# Designing a nanobody against a DUF1878 protein

## The starting design

The target is a DUF1878 domain-containing protein from Bacillaceae, and the binder is a nanobody of 123 residues. All structures and binding effects described here are computed, so however reasonable they look, they are predictions and not measurements.

Target sequence: MDSIEKRLETLEYYQTLFFQMIDKNAGPFFHLVIKNGLTKEEIEGIHAICQELQSQYEDQKAQGLVIYTDLLTQFAGQLHPKLNVDETVQALLKQSLYRELMEEFSKIIHA

Starting nanobody: QVQLQESGGGLVQAGGSLRLSCTASGRTSSIIKMGWFRQAPGKDREFVAAIRWSDGSTDNAGSVKGRFTISRDNAKNTVYLQMNSLKPEDTAVYYCAARSISNPRLFREYYYWGQGTQVTVSS

Modelled complex:
């Protein structure tokens, strides 16, 4: 059996080959986190941030609020430091993850 | 929380070329756009060019369209202004500026500014 290190090197090489074959437009957020080398735990952390903010968004919307700059500020403050905020918002939106929230964030960023 | 440092200014003959660089440091993950402004002595600061960080789309002032090209290197947090076919009227202090989410009260404006770099175009 090959050593664990040799097997990892082979898998990492396969990952680079697969990454070259993937249509970036099919999964822009997945492409972004893989490109930046985020771990499973770090990616789960991003989802946890987005899920919490989406819950707050739904509550605020139900209360009649129409301005969500505080949520975007929280997102920017909590997002993994390797990721650009605007780039991440666009990637999530294009992959239809947290769509309504990311649409609001995109509107604020591009206003 | 974002610091900008320009480089690449200097003296050049009319018709010549010059490349400005601006490197961002600090909380750069919140940058939305970076751009260049210039100010000639006794005149108002004017927009030159900008690039959106997320998709690389650019915008140029009409006075420099076709002569100046803005670009970026995401890995280095750096934007470049390639200035070709320079004219004496391009003489100014060139400022790098950034729009960022890290100041939510002012993030719609270019809040972060470099110290400026002098570009002088001799006839």
């Amino acid at each position: 059996m090959d050593s664990i290190e040799k097997r990892l090197e082979t898998l990492e090489y396969y990952q680079t080959l697969f990454f070259q074959m993937i249509d970036k437009n099919a999964g822009p957020f997945f492409h972004l986190v893989i490109k930046n080398g985020l771990t499973k735990e770090e990616i789960e952390g991003i989802h946890a941030i987005c899920q919490e903010l989406q819950s707050q968004y739904e509550d605020q919307k139900a209360q009649g609020l129409v301005i969500y700059t505080d949520l975007l500020t929280q997102f920017a403050g909590q997002l993994h430091p390797k990721l650009n905020v605007d780039e991440t918002v666009q990637a999530l939106l294009k992959q239809s993850l947290y769509r309504e929230l990311m649409e609001e964030f995109s509107k604020i960023i591009h206003a | 929380q974002v610091q900008l440092q320009e480089s690449g200014g200097g003296l050049v003959q009319a018709g010549g070329s010059l490349r400005l660089s601006c490197t961002a440091s600090g909380r750069t993950s919140s940058i939305i756009k970076m751009g260049w402004f210039r100010q000639a002595p006794g005149k108002d600061r004017e927009f030159v060019a900008a690039i959106r960080w997320s998709d690389g789309s650019t915008d140029n002032a009409g006075s420099v369209k076709g002569r100046f090209t803005i670009s970026r290197d995401n890995a280095k947090n750096t934007v470049y202004l390639q200035m070709n076919s320079l004219k004496p009227e391009d003489t100014a202090v060139y400022y790098c500026a950034a729009r960022s989410i890290s100041n939510p009260r002012l993030f719609r404006e270019y809040y972060y500014w470099g110290q400026g770099t002098q570009v002088t175009v001799s006839s």

Numbering runs sequentially along each chain, without an antibody scheme.

All three CDR loops meet the target. In CDR1, the backbones of S29 and I31 hydrogen-bond to target N84, S29 also pairs with the backbone of target V85, and I32 rests against target I109. In CDR2, R52 forms a salt bridge with target D86 and a hydrogen bond with target H110. W53 lies against target N84, while S54 hydrogen-bonds to target D86 and touches E87. In CDR3, I101 sits among the target's nonpolar L72, A76, V85 and I109, and F107 leans on target I108.

Each variant is built on, and compared with, the best design so far, called the current lead.

## 1. S29N

S29N may render the binder more potent at binding the target than the starting design.

Serine at this CDR1 position engages target N84 and V85 through its backbone. Asparagine keeps those bonds, adds hydrogen bonds to the backbone of target H80 and L83, and lies against P81. Its longer amide side chain probably suits this target loop because it can reach exposed backbone groups that serine cannot. The variant becomes the current lead.

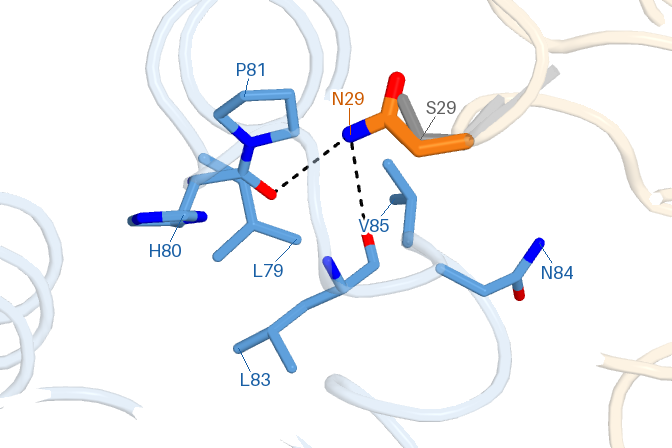
S29N beside target H80, P81, L83, N84 and V85, with the old side chain in gray, the new one in orange and target residues in blue. These views use one predicted model apiece and draw its polar contacts as dashes; the description keeps to bonds found in a majority of the models.

## 2. Y111T

If Y111T is engineered into the current lead, the target is predicted to find it an essentially unchanged partner.

Neither tyrosine nor threonine at this CDR3 position keeps a lasting contact with the target, so removing the ring apparently costs the interface nothing. The substitution is not kept.

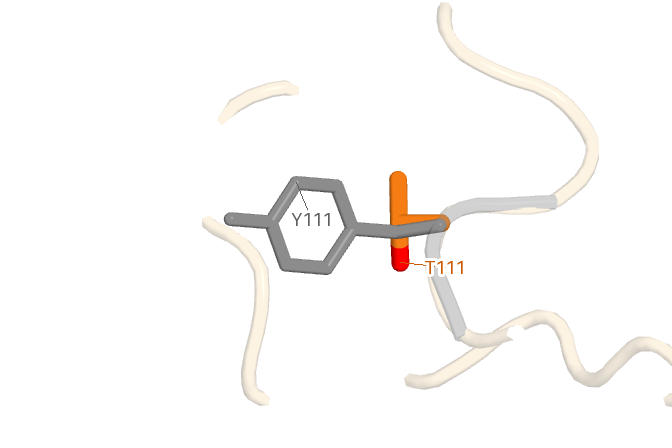
Y111T, with no target residue near enough to be drawn.

## 3. R108K

Following R108K, the binder is expected to bind about as tightly as the current lead.

R108, in CDR3, only grazes target A111. Lysine preserves the positive charge but loses that touch, which seems too marginal to matter. The lead retains arginine.

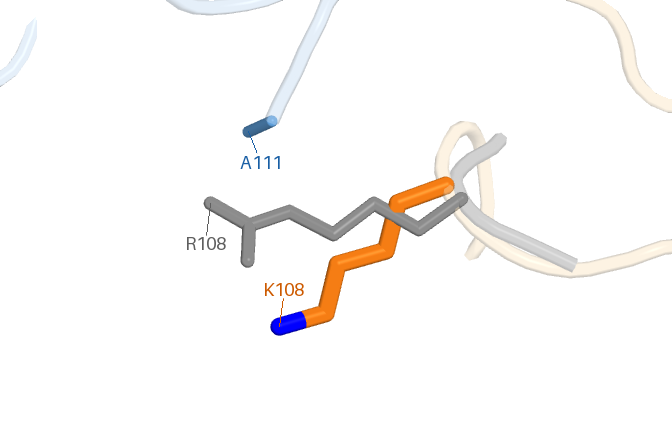
R108K near target A111.

## 4. I31T

Given I31T, the variant is expected to roughly equal the current lead in binding.

Both residues hydrogen-bond to target N84 through the CDR1 backbone. A main-chain bond can survive a change of side chain, and threonine also keeps isoleucine's branched shape, which may explain the tolerance. I31 stays.

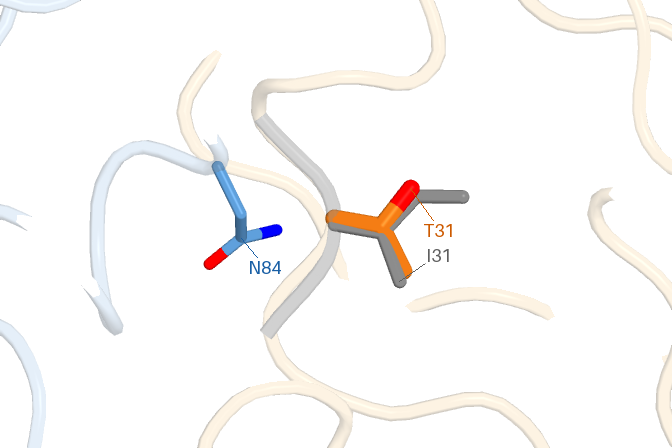
I31T beside target N84.

## 5. I32E, R52I, R99S and F107M

With I32E, R52I, R99S and F107M together, predicted binding falls far below that of the current lead.

In the lead, I32 rests against target I109, R52 hydrogen-bonds to target H110, R99 in CDR3 bonds to the backbone of target I109, and F107 lies against target T69 and I108. The variant cannot be placed reliably on the target, so its contacts are unknown. Removing both arginines and putting an acid against a nonpolar residue could each do harm, but this variant cannot apportion the blame. All four substitutions are discarded.

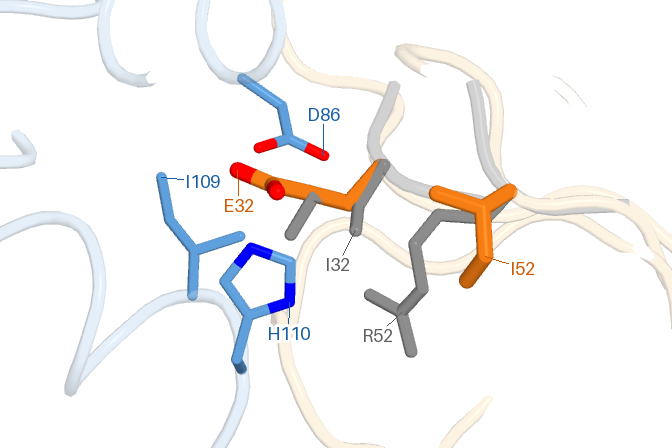
R52I and I32E, with the variant overlaid on the earlier design's pose, near target D86, I109 and H110.

## 6. S100A

S100A is predicted to render the binder more potent at binding the target.

The contacts do not explain this, since neither serine nor alanine engages the target consistently. The position lies in CDR3 between binder R99 and I101, which both do, so losing the hydroxyl might help the loop present its neighbours. A100 is carried forward.

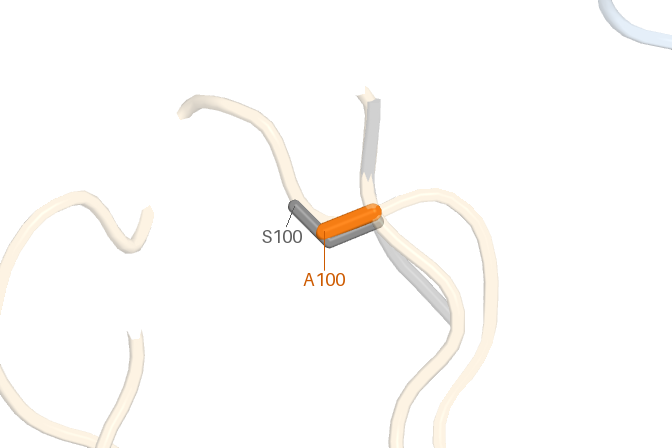
S100A, with no target residue within drawing range.

## 7. S30T

S30T may make the binder more potent than the current lead.

Serine at this CDR1 position brushes target V85. Threonine brushes both V85 and A76, part of the nonpolar patch that receives binder I101. Its extra methyl group plausibly fills a little space at the edge of that patch, although the contacts remain light. The lead now carries N29, T30 and A100.

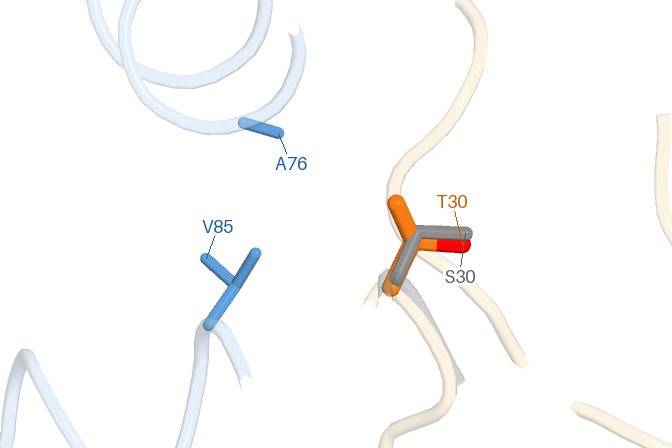
S30T beside target A76 and V85.

## 8. Y111T

If Y111T is engineered into this newer lead, the target should find it much the same partner, according to the prediction.

Position 111 still has no stable contact. Elsewhere in CDR3, R108 settles against target A111 while P104 loses its contact with target T73. These shifts may offset each other or simply matter little. Tyrosine stays.

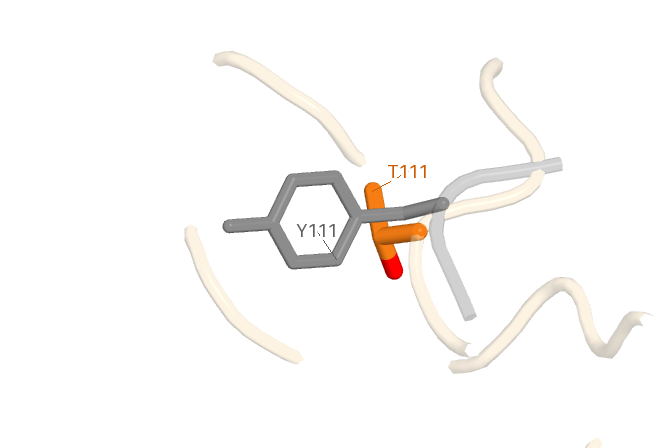
Y111T in the newer lead, with no target residue close enough to show.

## 9. R99G

Following R99G, the binder is predicted to bind far less tightly than the current lead.

R99 hydrogen-bonds to the backbone of target I108 and I109, at the end of a helix. Carbonyl groups left exposed at a helix end are good partners for arginine's long, positively charged side chain. Glycine has no side chain to offer and may also loosen CDR3, and no dependable binding pose emerges. Variant 5, which also lacks this arginine, fits the inference that it anchors the binder. R99 is retained.

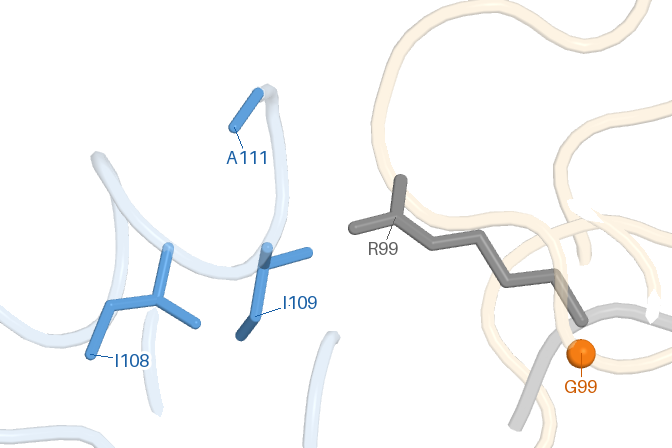
R99G, with the variant overlaid on the earlier design's pose, near target I108, I109 and A111.

## 10. I32D

Given I32D, the variant is expected to fall far short of the current lead in binding.

Isoleucine offers target I109 a nonpolar surface. Aspartate still touches I109, but it also presses against target D86, bringing like charges together. Binder F107 loses its contact with target L72 as well. Repulsion and the cost of partly burying a charge are the likely causes, and the glutamate in variant 5 may face the same difficulty. The substitution is dropped.

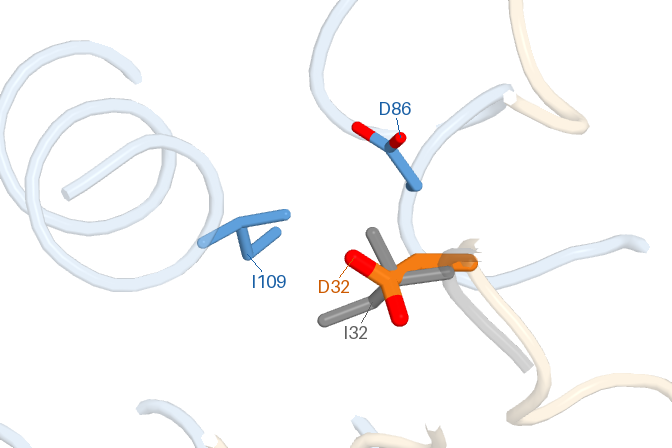
I32D beside target D86 and I109.

## 11. I101Y

With I101Y, binding is expected to decrease sharply relative to the current lead.

Isoleucine nestles among target L72, A76, V85 and I109. Tyrosine keeps these neighbours and extends to target D86, forming a new hydrogen bond, so the contacts alone would suggest a gain. Perhaps the large, rigid ring fits the patch poorly, or its hydroxyl disturbs the binder's other interactions with D86. More contacts need not mean a better fit. I101 stays.

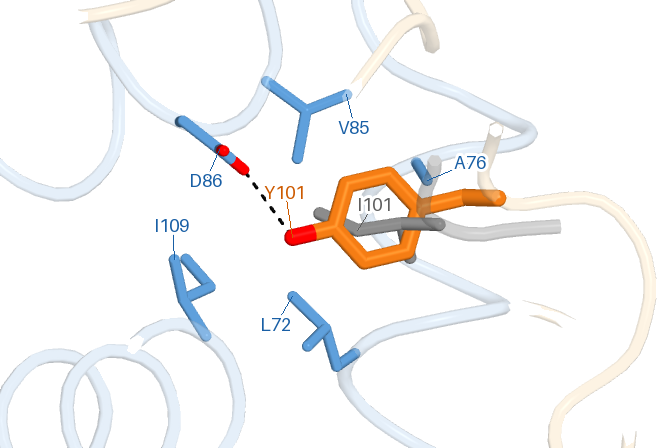
I101Y among target L72, A76, V85, D86 and I109.

## 12. I32F

I32F renders the binder, in the model, neither appreciably more nor less potent.

Phenylalanine maintains the contact with target I109 and also reaches D86, while binder P104 loses touch with target T73. Aspartate meets the same target residues with a very different result, which suggests that this position tolerates extra bulk but not negative charge. The lead keeps isoleucine.

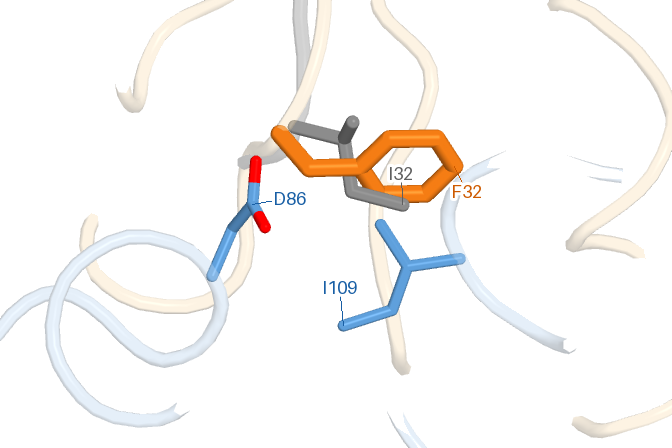
I32F beside target D86 and I109.

## 13. M34I, S57T, F107L and Y111T

Together, M34I, S57T, F107L and Y111T may render the binder more potent than the current lead.

Positions 34 in CDR1, 57 in CDR2 and 111 in CDR3 have no persistent target contact before or after. F107 lies against target T69, L72 and I108, whereas the smaller leucine keeps only T69. Binder R108 gains contact with target A111, but it does so in variant 8 too, without benefit.

The contacts therefore give no clear explanation. Y111T alone is neutral in both earlier tests and the other substitutions are not isolated, so the credit belongs to the set. All four enter the lead.

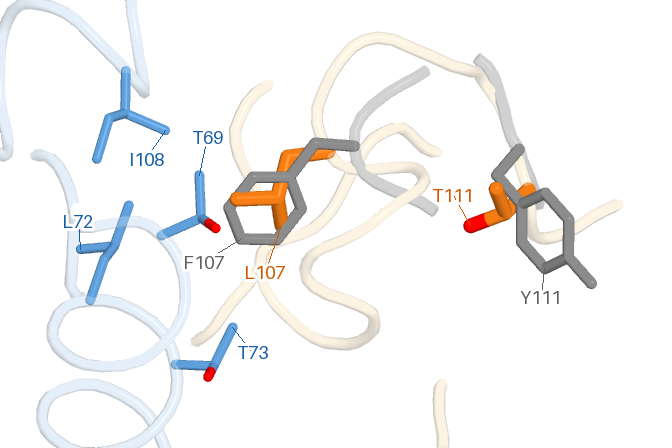
F107L and Y111T, shown with target T69, L72, T73 and I108.

## 14. R52F

If R52F is engineered into the current lead, the target is predicted to find it a looser partner.

In this lead, R52 forms a salt bridge with target D86. Phenylalanine gives that up and lies against target H110 instead. The ring contact apparently does not make up for leaving the acid without its positive partner. R52 stays.

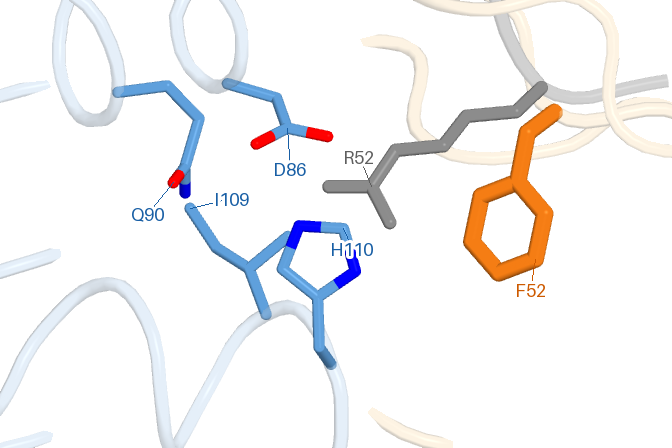
R52F near target D86, Q90, I109 and H110.

## 15. T30S, A100S, L107I and E109K

Following T30S, A100S, L107I and E109K, the binder is expected to bind less tightly than the current lead.

Serine at position 30 still skims target V85 but no longer reaches A76. Position 107 trades target T69 for target I109, and binder P104 loses target T73. Binder positions 100 and 109, both in CDR3, remain without regular contacts. T30S and A100S undo earlier gains, which could account for the decline, but the effects of L107I and the charge reversal E109K cannot be separated from theirs. None is kept.

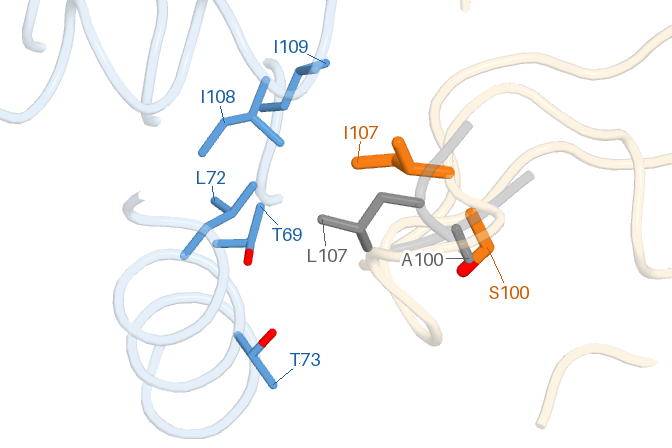
L107I and A100S, shown with target T69, L72, T73, I108 and I109.

## 16. T28I

Given T28I, the variant is expected to bind about as well as the current lead.

Threonine and isoleucine at this CDR1 position both make only glancing contact with target N84, so a more nonpolar side chain seems to have little to gain. T28 stays.

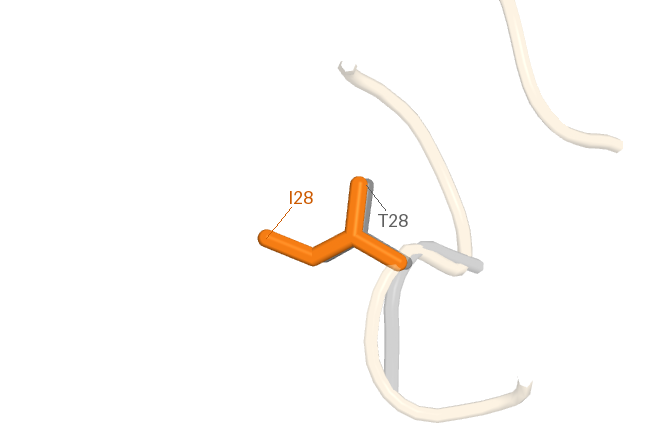
T28I, with no target residue drawn.

## The resulting design

The best design overall is variant 13, which carries S29N, S30T, M34I, S57T, S100A, F107L and Y111T. It is predicted to bind far better than the starting design, with moderate confidence in the modelled interface.

Final nanobody: QVQLQESGGGLVQAGGSLRLSCTASGRTNTIIKIGWFRQAPGKDREFVAAIRWSDGTTDNAGSVKGRFTISRDNAKNTVYLQMNSLKPEDTAVYYCAARAISNPRLLREYTYWGQGTQVTVSS

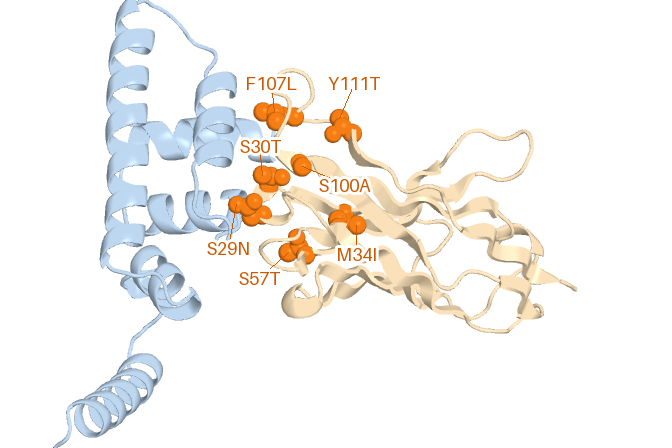
The whole final complex, with the target in pale blue, the binder in pale orange and side chains that differ from the start as orange spheres.

## What this target wants from a binder

The predictions favor a compact hydrophobic side chain surrounded by well-placed polar ones. Binder I101 occupies the patch formed by target L72, T73, A76, V85 and I109, and binder position 32 covers I109 with either isoleucine or phenylalanine. Arginine is favored at position 99, bonding to the backbone of target I109, and at position 52, where it pairs with target D86 alongside binder S54.

Along the target stretch from H80 to V85, the predictions favor asparagine at binder position 29, supported by CDR1 backbone bonds. They also prefer threonine to serine at position 30 and, for less clear reasons, alanine to serine at 100. Binder R27 bonds to the backbone of target A76, and P104 and L107 lie against target T69, though none of these is tested alone. Binder positions 28, 31, 108 and 111 tolerate the substitutions tried.

The changes to avoid, on these predictions, are an acid at position 32 next to target D86, a bulky tyrosine at 101, and the loss of either R52 or R99.